Designing a nanobody against the bacterial toxin RelE

The binder covers a mostly helical surface of RelE, the toxin of a bacterial addiction module. Acidic and basic side chains lie on this face alongside aromatic and aliphatic ones.

The target sequence is: MKVIVRAKAKDDIDDLFAWIAKDNSTVAIKMVVNVHAHINRLETDGLAHMGHAGTVAGTLELVVYPYIIVYKVYERREIVIISVVHGARNR

The starting nanobody is: EVQLVESGGGTVQPGGSLRLSCEVSGTIFDDHIFGWDRQAPGKQRELVATITRSGRTYYADSVKGRFAISRDKDKNTVYLEMNNLKPEDTAVYYCDVFHIPGRSRSDIISWGQGTQVTVSS

In silico complex, binder last:
Amino acid sequence: MKVIVRAKAKDDIDDLFAWIAKDNSTVAIKMVVNVHAHINRLETDGLAHMGHAGTVAGTLELVVYPYIIVYKVYERREIVIISVVHGARNR
Amino acid sequence: EVQLVESGGGTVQPGGSLRLSCEVSGTIFDDHIFGWDRQAPGKQRELVATITRSGRTYYADSVKGRFAISRDKDKNTVYLEMNNLKPEDTAVYYCDVFHIPGRSRSDIISWGQGTQVTVSS
């Protein structure tokens, strides 16, 4: 599986990093590592659909508390990471 | 190899202003989040400002409303405008580079040699 991280999702990861880093840059790094670890797990054959159905039709959601990775799986063995949102923000 | 060169530090009176500059070389400027740390004698480093790849800014509560971070890709330079300076702002200020990979491992945080800011009468 090939994973493509869209510009929106890159911005979301930057934003969560910067938000956490205000209080602790070590914690911010650990969270980003954990988010990327979950994204990388989707590259493994058989794990692309391990997220649950998203609120937008055709999307999947993978929880990395307190964040949610929103993604879509395409036929050409591609996974697109659409966004990374805070679960409490609801949008 | 990433190189960061800070400048613009100095001594100012309370209420004064300074503009710090950080020239970035050895990397693609647009690929990084940048920040400014400071360390006062006997204190731990404090991240006071961050600017994302898309230009969003974040500040510590202690400097919010007084400091402004910016980036200029044409000059490969990150700035920190510091206004209404207070004695507690006295510290060595470091420019930070955060490389955020699209993979499982976080990137190396790098910083420069620092520039001294002293706020005293």
């Amino acid at each position: 599986m090939k994973v493509i991280v869209r510009a929106k999702a890159k911005d979301d990861i930057d934003d969560l990093f910067a938000w956490i880093a205000k209080d602790n840059s070590t914690v911010a790094i650990k969270m980003v590592v954990n988010v990327h670890a979950h994204i990388n797990r989707l590259e493994t054959d058989g794990l692309a659909h391990m997220g649950h159905a998203g609120t937008v039709a055709g999307t999947l959601e993978l929880v990395v508390y307190p964040y949610i990775i929103v993604y879509k799986v395409y036929e050409r063995r591609e996974i697109v990471i659409i966004s990374v949102v805070h679960g409490a923000r609801n949008r | 190899e990433v190189q960061l060169v800070e400048s613009g530090g100095g001594t100012v009176q309370p209420g004064g202003s300074l503009r710090l500059s950080c020239e970035v070389s050895g990397t693609i400027f647009d690929d990084h989040i940048f920040g400014w740390d400071r360390q006062a004698p006997g204190k731990q480093r404090e991240l006071v400002a961050t600017i994302t790849r898309s230009g969003r800014t974040y500040y510590a509560d202690s400097v919010k409303g007084r400091f402004a971070i910016s980036r200029d890709k044409d000059k490969n330079t990150v700035y920190l405008e510091m206004n209404n300076l207070k004695p507690e702002d006295t510290a060595v200020y470091y420019c930070d580079v955060f490389h955020i990979p699209g993979r499982s491992r976080s990137d190396i945080i790098s910083w420069g040699q620092g520039t001294q800011v002293t706020v005293s009468s």

Residues are numbered sequentially along each chain, not by an antibody scheme. All structures and outcomes here are predictions from modelling, and none has been checked by experiment. Each trial edits the best design so far, called the reference, and is compared with it. Edits are always in the binder, whose three variable loops are CDR1, CDR2 and CDR3.

1. What happens when T52L and Y58N in CDR2 are combined with P101T and S106F in CDR3? The variant is predicted to bind far worse and is set aside. In the reference, Thr52 rests against target Asp14, Tyr58 hydrogen-bonds to target Asp15 and covers Ala18, and the Pro101 backbone bonds to target His36. Ser106 has no consistent partner. The variant cannot be placed reliably on RelE, so its contacts are unknown and no single edit can be blamed.

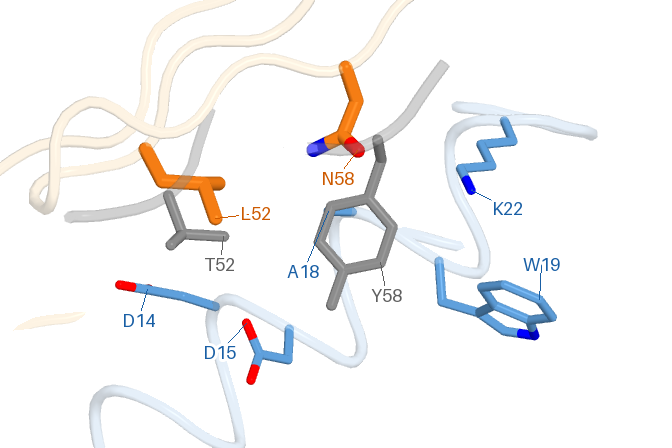
Y58N and T52L are shown near target Asp14, Asp15, Ala18 and Trp19, with old side chains gray, new ones orange and target residues blue. The close-ups each come from a single predicted structure, whose polar contacts are dashed; the text counts only contacts that most of the models share.

2. How does R56Y, alone in CDR2, affect the design? It is predicted to be highly damaging and is dropped. Arg56 lies against target Asp15 and forms a salt bridge with it, whereas the tyrosine variant has no dependable binding position. Tyrosine is bulky and uncharged, so the likely cause is loss of the charge pairing, perhaps together with a poor fit for the ring.

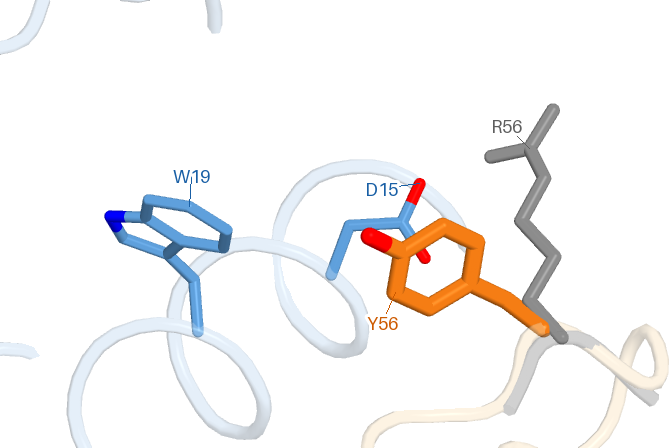
R56Y is shown near target Asp15 and Trp19, with the variant laid onto the earlier design's pose.

3. What comes of D30S and I33V in CDR1 with I100F and P101D in CDR3? Predicted affinity is higher, and all four edits enter the reference. Ile100 meets target Phe17, while the larger Phe100 reaches Val32 as well. Binder Val33 keeps isoleucine's contacts with target Asp14 and Phe17, position 30 stays unengaged, and Asp101 gives up proline's backbone bond to target His36. Elsewhere, Arg53 gains contact with target Lys10 and framework Leu47 leaves target Ala21. Wider nonpolar coverage at position 100 may explain the gain, though no edit is isolated.

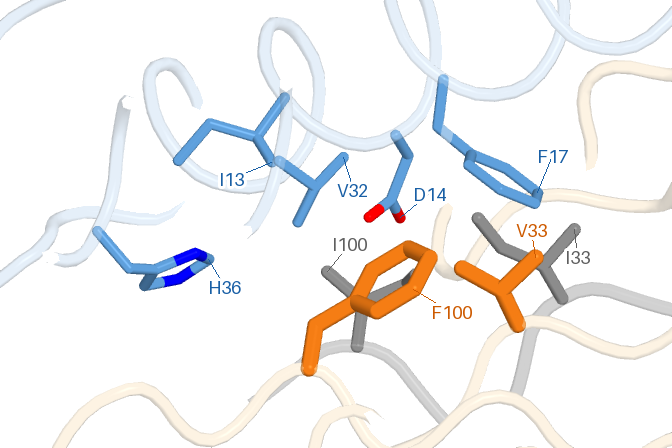
I100F and I33V are shown with target Ile13, Asp14, Phe17, Val32 and His36.

4. What does G102S do in CDR3? The variant is expected to be a stronger binder and becomes the reference. Gly102 offers a backbone hydrogen bond to target Asn40. Serine adds a small side chain that rests on target His36, and Leu47 picks up target Ser25. The added contact may contribute, as may a less flexible loop, since serine allows fewer backbone shapes than glycine.

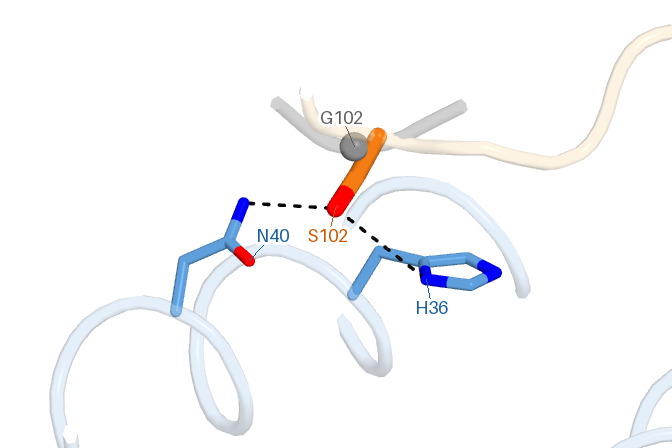
G102S is shown beside target His36 and Asn40.

5. How do D31E in CDR1 and I109R in CDR3 fare together? The pair is predicted to be advantageous, and both edits are carried forward. Position 31 has no lasting contact with either acid. Ile109 is also unengaged in the current reference, but Arg109 lies against target Ile29. Arginine's long hydrocarbon stem can cover a nonpolar residue while its charge stays in water, which makes I109R the more plausible contributor, although it is not tried alone.

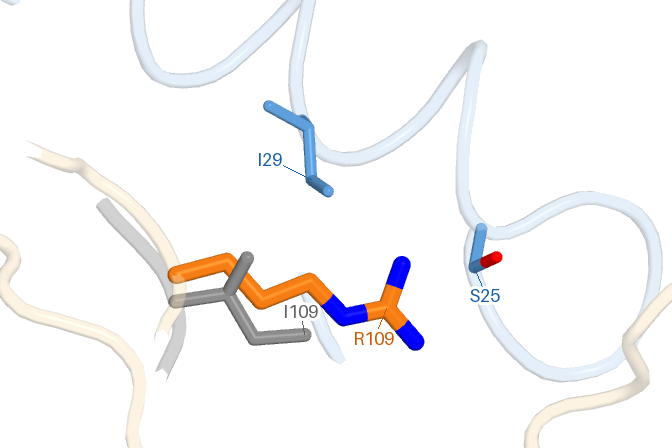
I109R is shown near target Ser25 and Ile29.

6. What is the effect of R103K in CDR3? It is predicted to be tolerated, with about the same affinity, and the reference keeps arginine. Both side chains form a salt bridge with target Glu43, suggesting that either positive group can serve here. Ser102 loses its contact with target His36 at no evident cost.

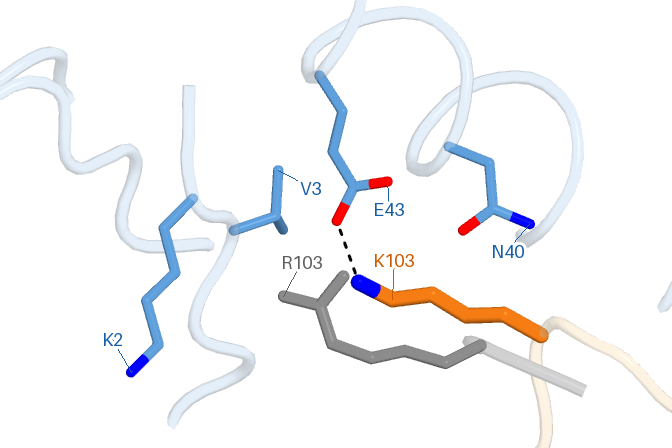
R103K is shown with target Lys2, Val3, Asn40 and Glu43.

7. What follows from S30D in CDR1 together with F100G, D101P and S102G in CDR3? Predicted affinity is much lower, and the reference stands. Phe100 covers target Phe17 and Val32 and bonds to His36 through its backbone, while Ser102 engages target His36 and Asn40. Neither glycine holds any of these contacts. Leu47 and Thr50 also leave target Phe17, and position 30 remains free. Pro101 settles against target His36 and Arg109 bonds to target Ser25, but these gains probably cannot offset a bare nonpolar patch and a looser loop.

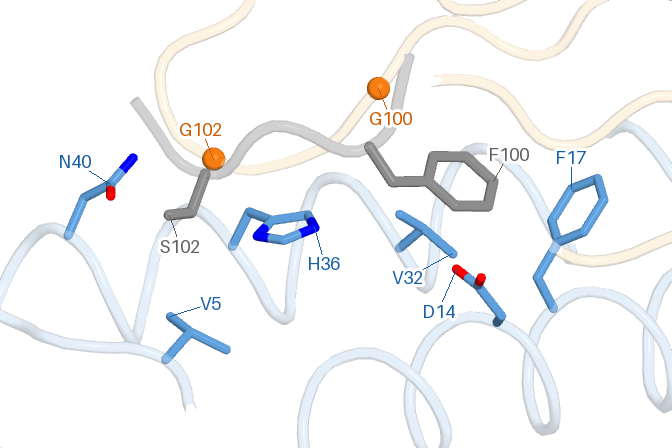
F100G and S102G are shown with target Phe17, Val32, His36 and Asn40.

8. How does the binder respond to Y59D in CDR2 and I108A in CDR3? It is predicted to bind worse, so neither edit is kept. Position 59 only grazes target Lys22 before and after, so the new acid finds no salt bridge. Ile108 sits against target Ile29, whereas the short alanine merely brushes Ile29 and target Val33. Tyr58 also loses packing against target Asp15 and Trp19, and Ser102 against target His36. Either the smaller side chain or the disturbance of Tyr58 could account for the decline.

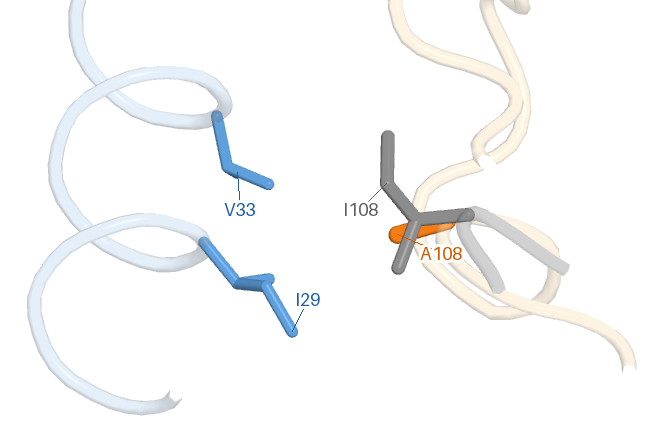
I108A is shown beside target Ile29 and Val33.

9. What results from Y59E in CDR2 with F98Y, S102Q and I108R in CDR3? The variant is expected to be a much weaker binder and is discarded. Phe98 contacts target Phe17 and Ile29, and Ile108 shares Ile29, but neither replacement finds a steady partner. Gln102 only skims target His36 and Asn40, which serine engages, and position 59 stays marginal. A few contacts form elsewhere, while Leu47 and Thr50 leave target Phe17. A hydroxyl and a charge may be poorly suited to this nonpolar patch, though their effects cannot be separated from the other edits.

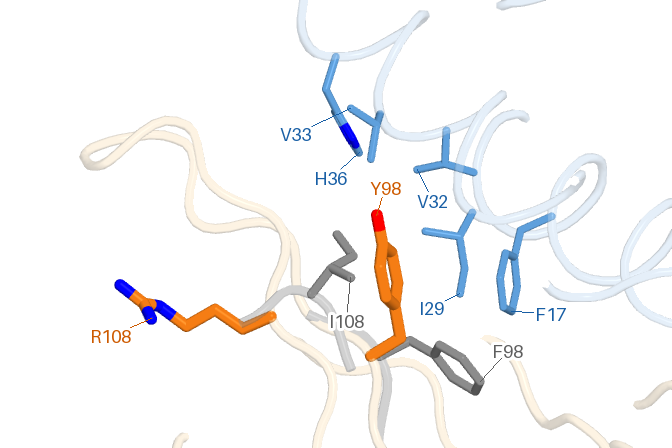
F98Y and I108R are shown with target Phe17, Ile29, Val32 and Val33.

10. What do Y58E in CDR2 and I108T in CDR3 bring? They are expected to hurt, and the reference is unchanged. Tyr58 hydrogen-bonds to target Asp15 and spreads across Asp15, Ala18, Trp19 and Lys22. Glutamate retains only Ala18 and brings a negative charge near an acidic residue. The smaller, more polar Thr108 lets go of target Ile29, and Arg53 loses target Lys10. Both edits remove packing, so both may contribute.

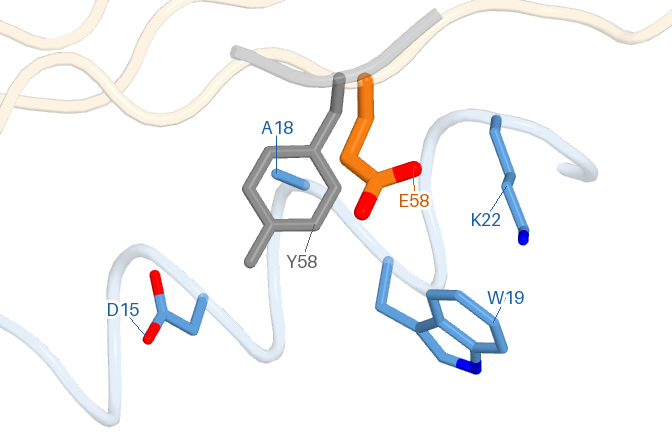
Y58E is shown with target Asp15, Ala18, Trp19 and Lys22.

11. What about Y58F in CDR2 paired with D101L in CDR3? Predicted affinity is lower, and the pair is not adopted. Phe58 still lies on target Asp15 and Ala18, but it has no hydroxyl to bond with Asp15 and no longer reaches Trp19 or Lys22. Asp101 only brushes target His36, Leu101 has no regular contact, and Ser102 slips off His36. The losses at position 58 suggest that the hydroxyl matters as well as the ring, although D101L may share the responsibility.

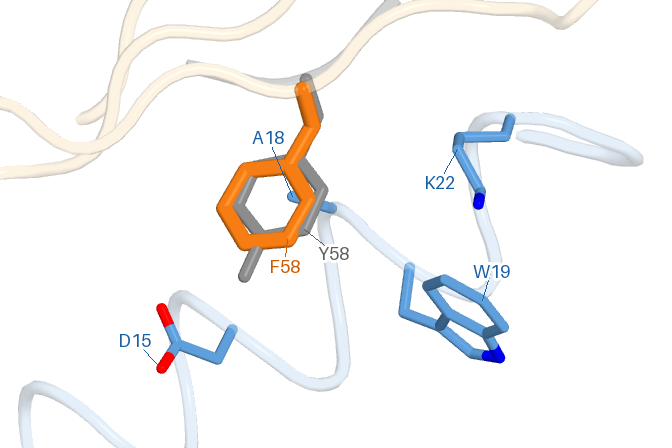
Y58F is shown with target Asp15, Ala18, Trp19 and Lys22.

12. How do F100L and S102N in CDR3 perform? The variant is predicted to bind better and takes over as the reference. Leu100 preserves phenylalanine's contacts with target Phe17, Val32 and His36 and adds Asp14. Asn102 makes a backbone bond to target His36, replacing serine's packing there and its bond to Asn40. Nearby, Asp101 gains a salt bridge with target Lys10 and Arg103 reaches target Val3, while Leu47 and Thr50 lose target Phe17 and Arg53 loses Lys10. The loop appears to seat itself more favorably, an effect that cannot be assigned to either edit alone.

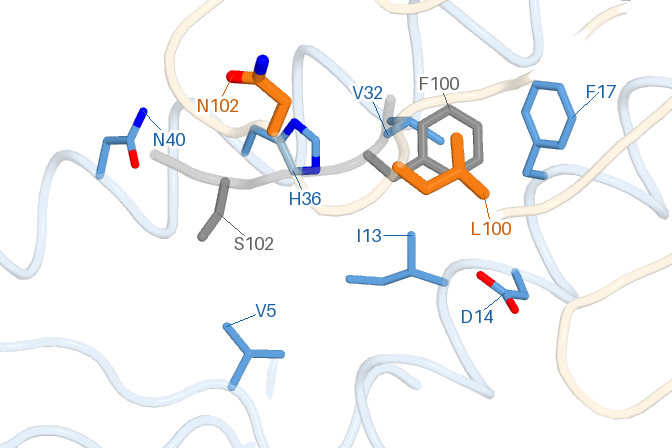
F100L and S102N are shown with target Asp14, Phe17, Val32, His36 and Asn40.

13. What does D101E do in CDR3? Predicted affinity is essentially unchanged, and aspartate stays. The longer glutamate loses the packing and salt bridge with target Lys10. The bond from Asn102 to target His36 disappears too, as does the contact between Ser106 and target Val33. The contacts do not explain the even outcome, which suggests that the Lys10 bridge is dispensable.

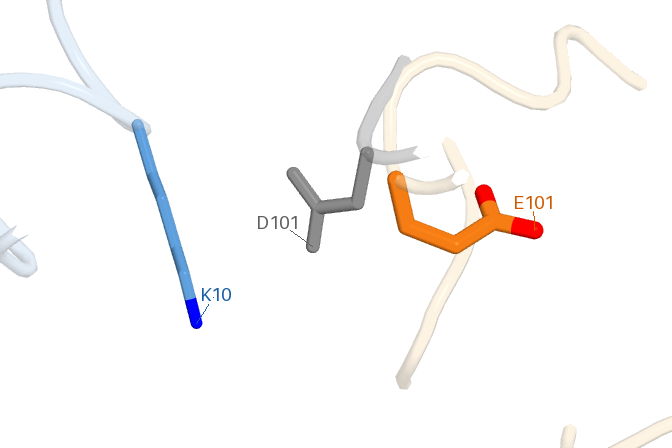
D101E is shown near target Lys10.

14. What happens with D101K and N102S in CDR3? The variant is expected to be a weaker binder and is passed over. Lys101 gives up the salt bridge with target Lys10 and only grazes His36, and Ser102 lacks asparagine's backbone bond to His36. Arg103 also loses packing against target Val3, His36 and Ile39. Since trial 13 loses the same bridge and bond at no predicted cost, repulsion from target Lys10 or the disturbance of Arg103 is a likelier explanation.

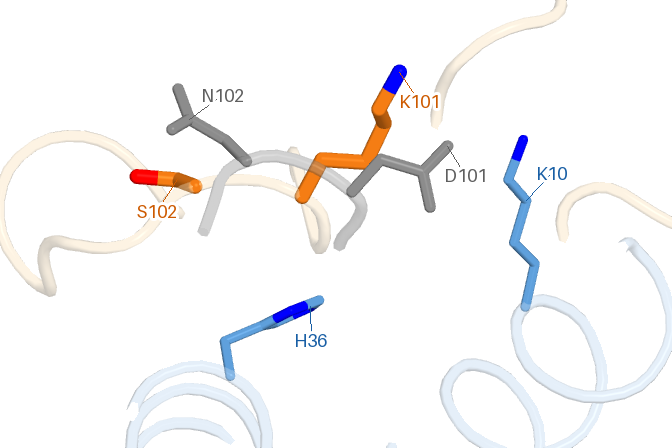
D101K and N102S are shown with target Lys10 and His36.

15. How does T57Q in CDR2 fare alongside L100S, D101P and R109I in CDR3? The combination is predicted to be severely damaging and is rejected. Small, polar Ser100 keeps none of leucine's contacts with target Asp14, Phe17, Val32 and His36. Pro101 trades target Lys10 for Val32 and His36, and Ile109 stays on target Ile29 but cannot make arginine's hydrogen bond to Ser25. Position 57 is unengaged throughout, while Leu47 and Arg103 lose some packing. As in trial 7, uncovering target Phe17 is a plausible cause, though both trials also put proline at 101.

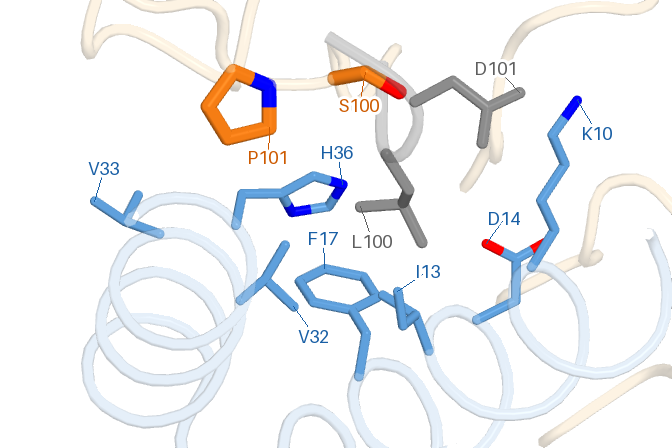
L100S and D101P are shown with target Lys10, Phe17, Val32 and His36.

16. What is the outcome of T52Y in CDR2 with N102T, R103T and S106Y in CDR3? The variant is predicted to bind much worse, leaving the reference in place. Arg103 lies along target Val3, His36 and Ile39, hydrogen-bonds to Asn40 and pairs with Glu43. The short, neutral Thr103 does none of this. Thr102 loses the bond to target His36, and Tyr106 loses serine's contact with target Val33. Tyr52 extends from target Asp14 to Phe17 and Ala18, but binder Val33 and Thr50 lose their contacts there, perhaps through crowding. The loss of Arg103 is a leading suspect among several.

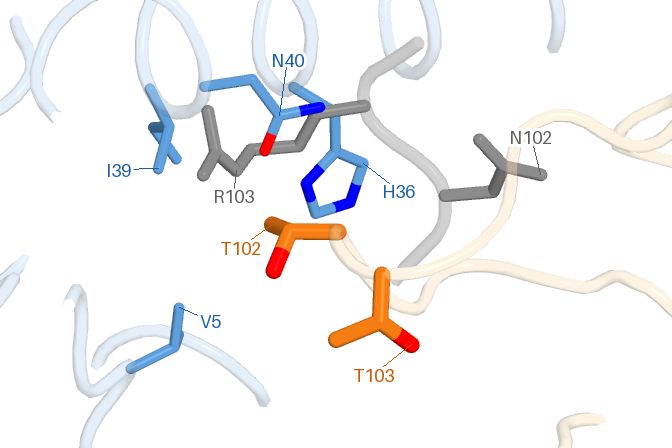
R103T and N102T are shown with target Val5, His36, Ile39 and Asn40, with the old binder laid onto the new pose.

17. What comes of V33I in CDR1 with F98G, L100G and D101P in CDR3? Predicted affinity is far lower, and none of the edits is retained. In the reference, binder Val33, Phe98 and Leu100 all meet target Phe17, and Asp101 pairs with target Lys10. The variant yields no trustworthy model of the complex. Ile33 and Pro101 both occur in the starting design, so suspicion falls mainly on the glycines, which remove two nonpolar side chains and probably loosen the loop.

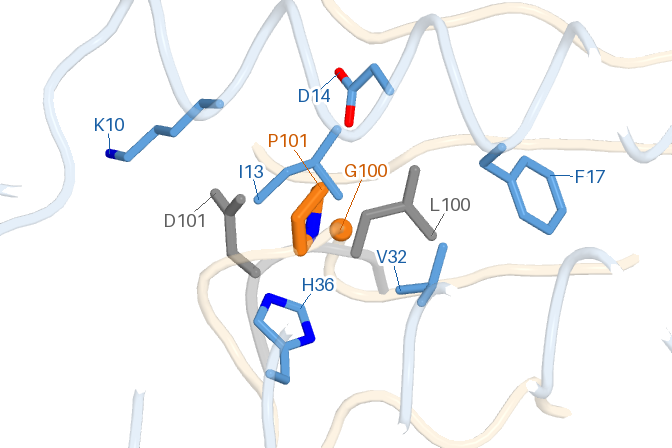
L100G and D101P are shown with target Lys10, Phe17, Val32 and His36.

18. What does R53A do on its own in CDR2? It is expected to hurt greatly, and arginine is kept. Arg53 holds target Asp14 through a salt bridge and a backbone hydrogen bond, and alanine maintains neither. The binder shifts on the target, separating Leu100 from target Asp14, Asn102 from target His36 and Ser106 from target Val33. Such widespread effects from one edit suggest that Arg53 helps position the whole nanobody.

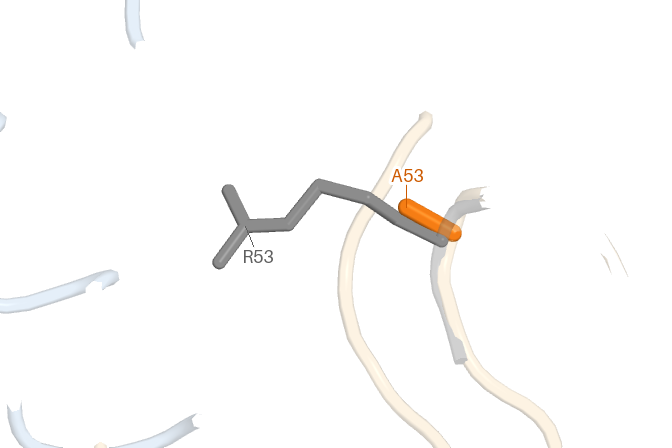
R53A is shown with the old binder laid onto the new pose and no target residue close enough to be drawn.

The best design overall is the reference from trial 12, which differs from the start by D30S, D31E, I33V, I100L, P101D, G102N and I109R. It is predicted to bind far better than the starting nanobody, and its interface is modelled with confidence.

Its sequence is: EVQLVESGGGTVQPGGSLRLSCEVSGTIFSEHVFGWDRQAPGKQRELVATITRSGRTYYADSVKGRFAISRDKDKNTVYLEMNNLKPEDTAVYYCDVFHLDNRSRSDIRSWGQGTQVTVSS

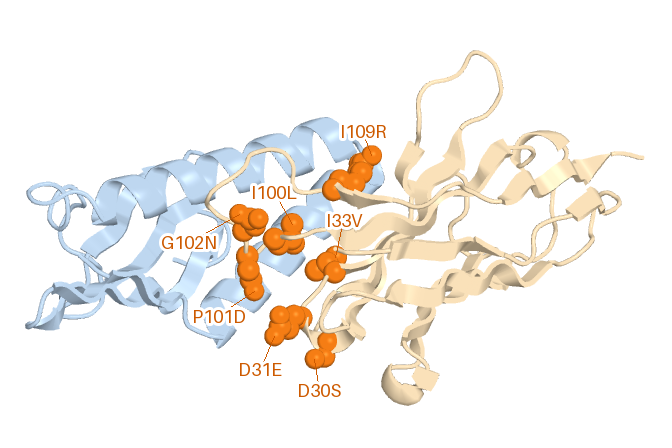
The whole final complex is shown with the target pale blue, the binder pale orange and the side chains that differ from the start as orange spheres.

Against RelE, the predictions favor a CDR2 that complements two acids, with Arg53 on target Asp14 and Arg56 on target Asp15. These have the clearest support, since a single replacement of either causes a large predicted loss. Tyr58 appears to suit the adjoining surface, offering a hydroxyl to target Asp15 and a ring to Ala18 and Trp19.

Around target Phe17, Ile29 and Val32, the predictions favor nonpolar side chains: binder Val33, Phe98, Ile108, and leucine or phenylalanine at 100. Arg109 borders this patch at target Ser25 and Ile29. Further along, they favor serine or asparagine at 102 beside target His36, and arginine or lysine at 103 facing target Glu43. Either acid serves at 101.

The predictions argue against removing those positive charges, replacing Tyr58, placing lysine at 101, or putting tiny or polar side chains at 98, 100 and 108. Apart from the two CDR2 arginines, these cautions rest on combined edits and are correspondingly less certain.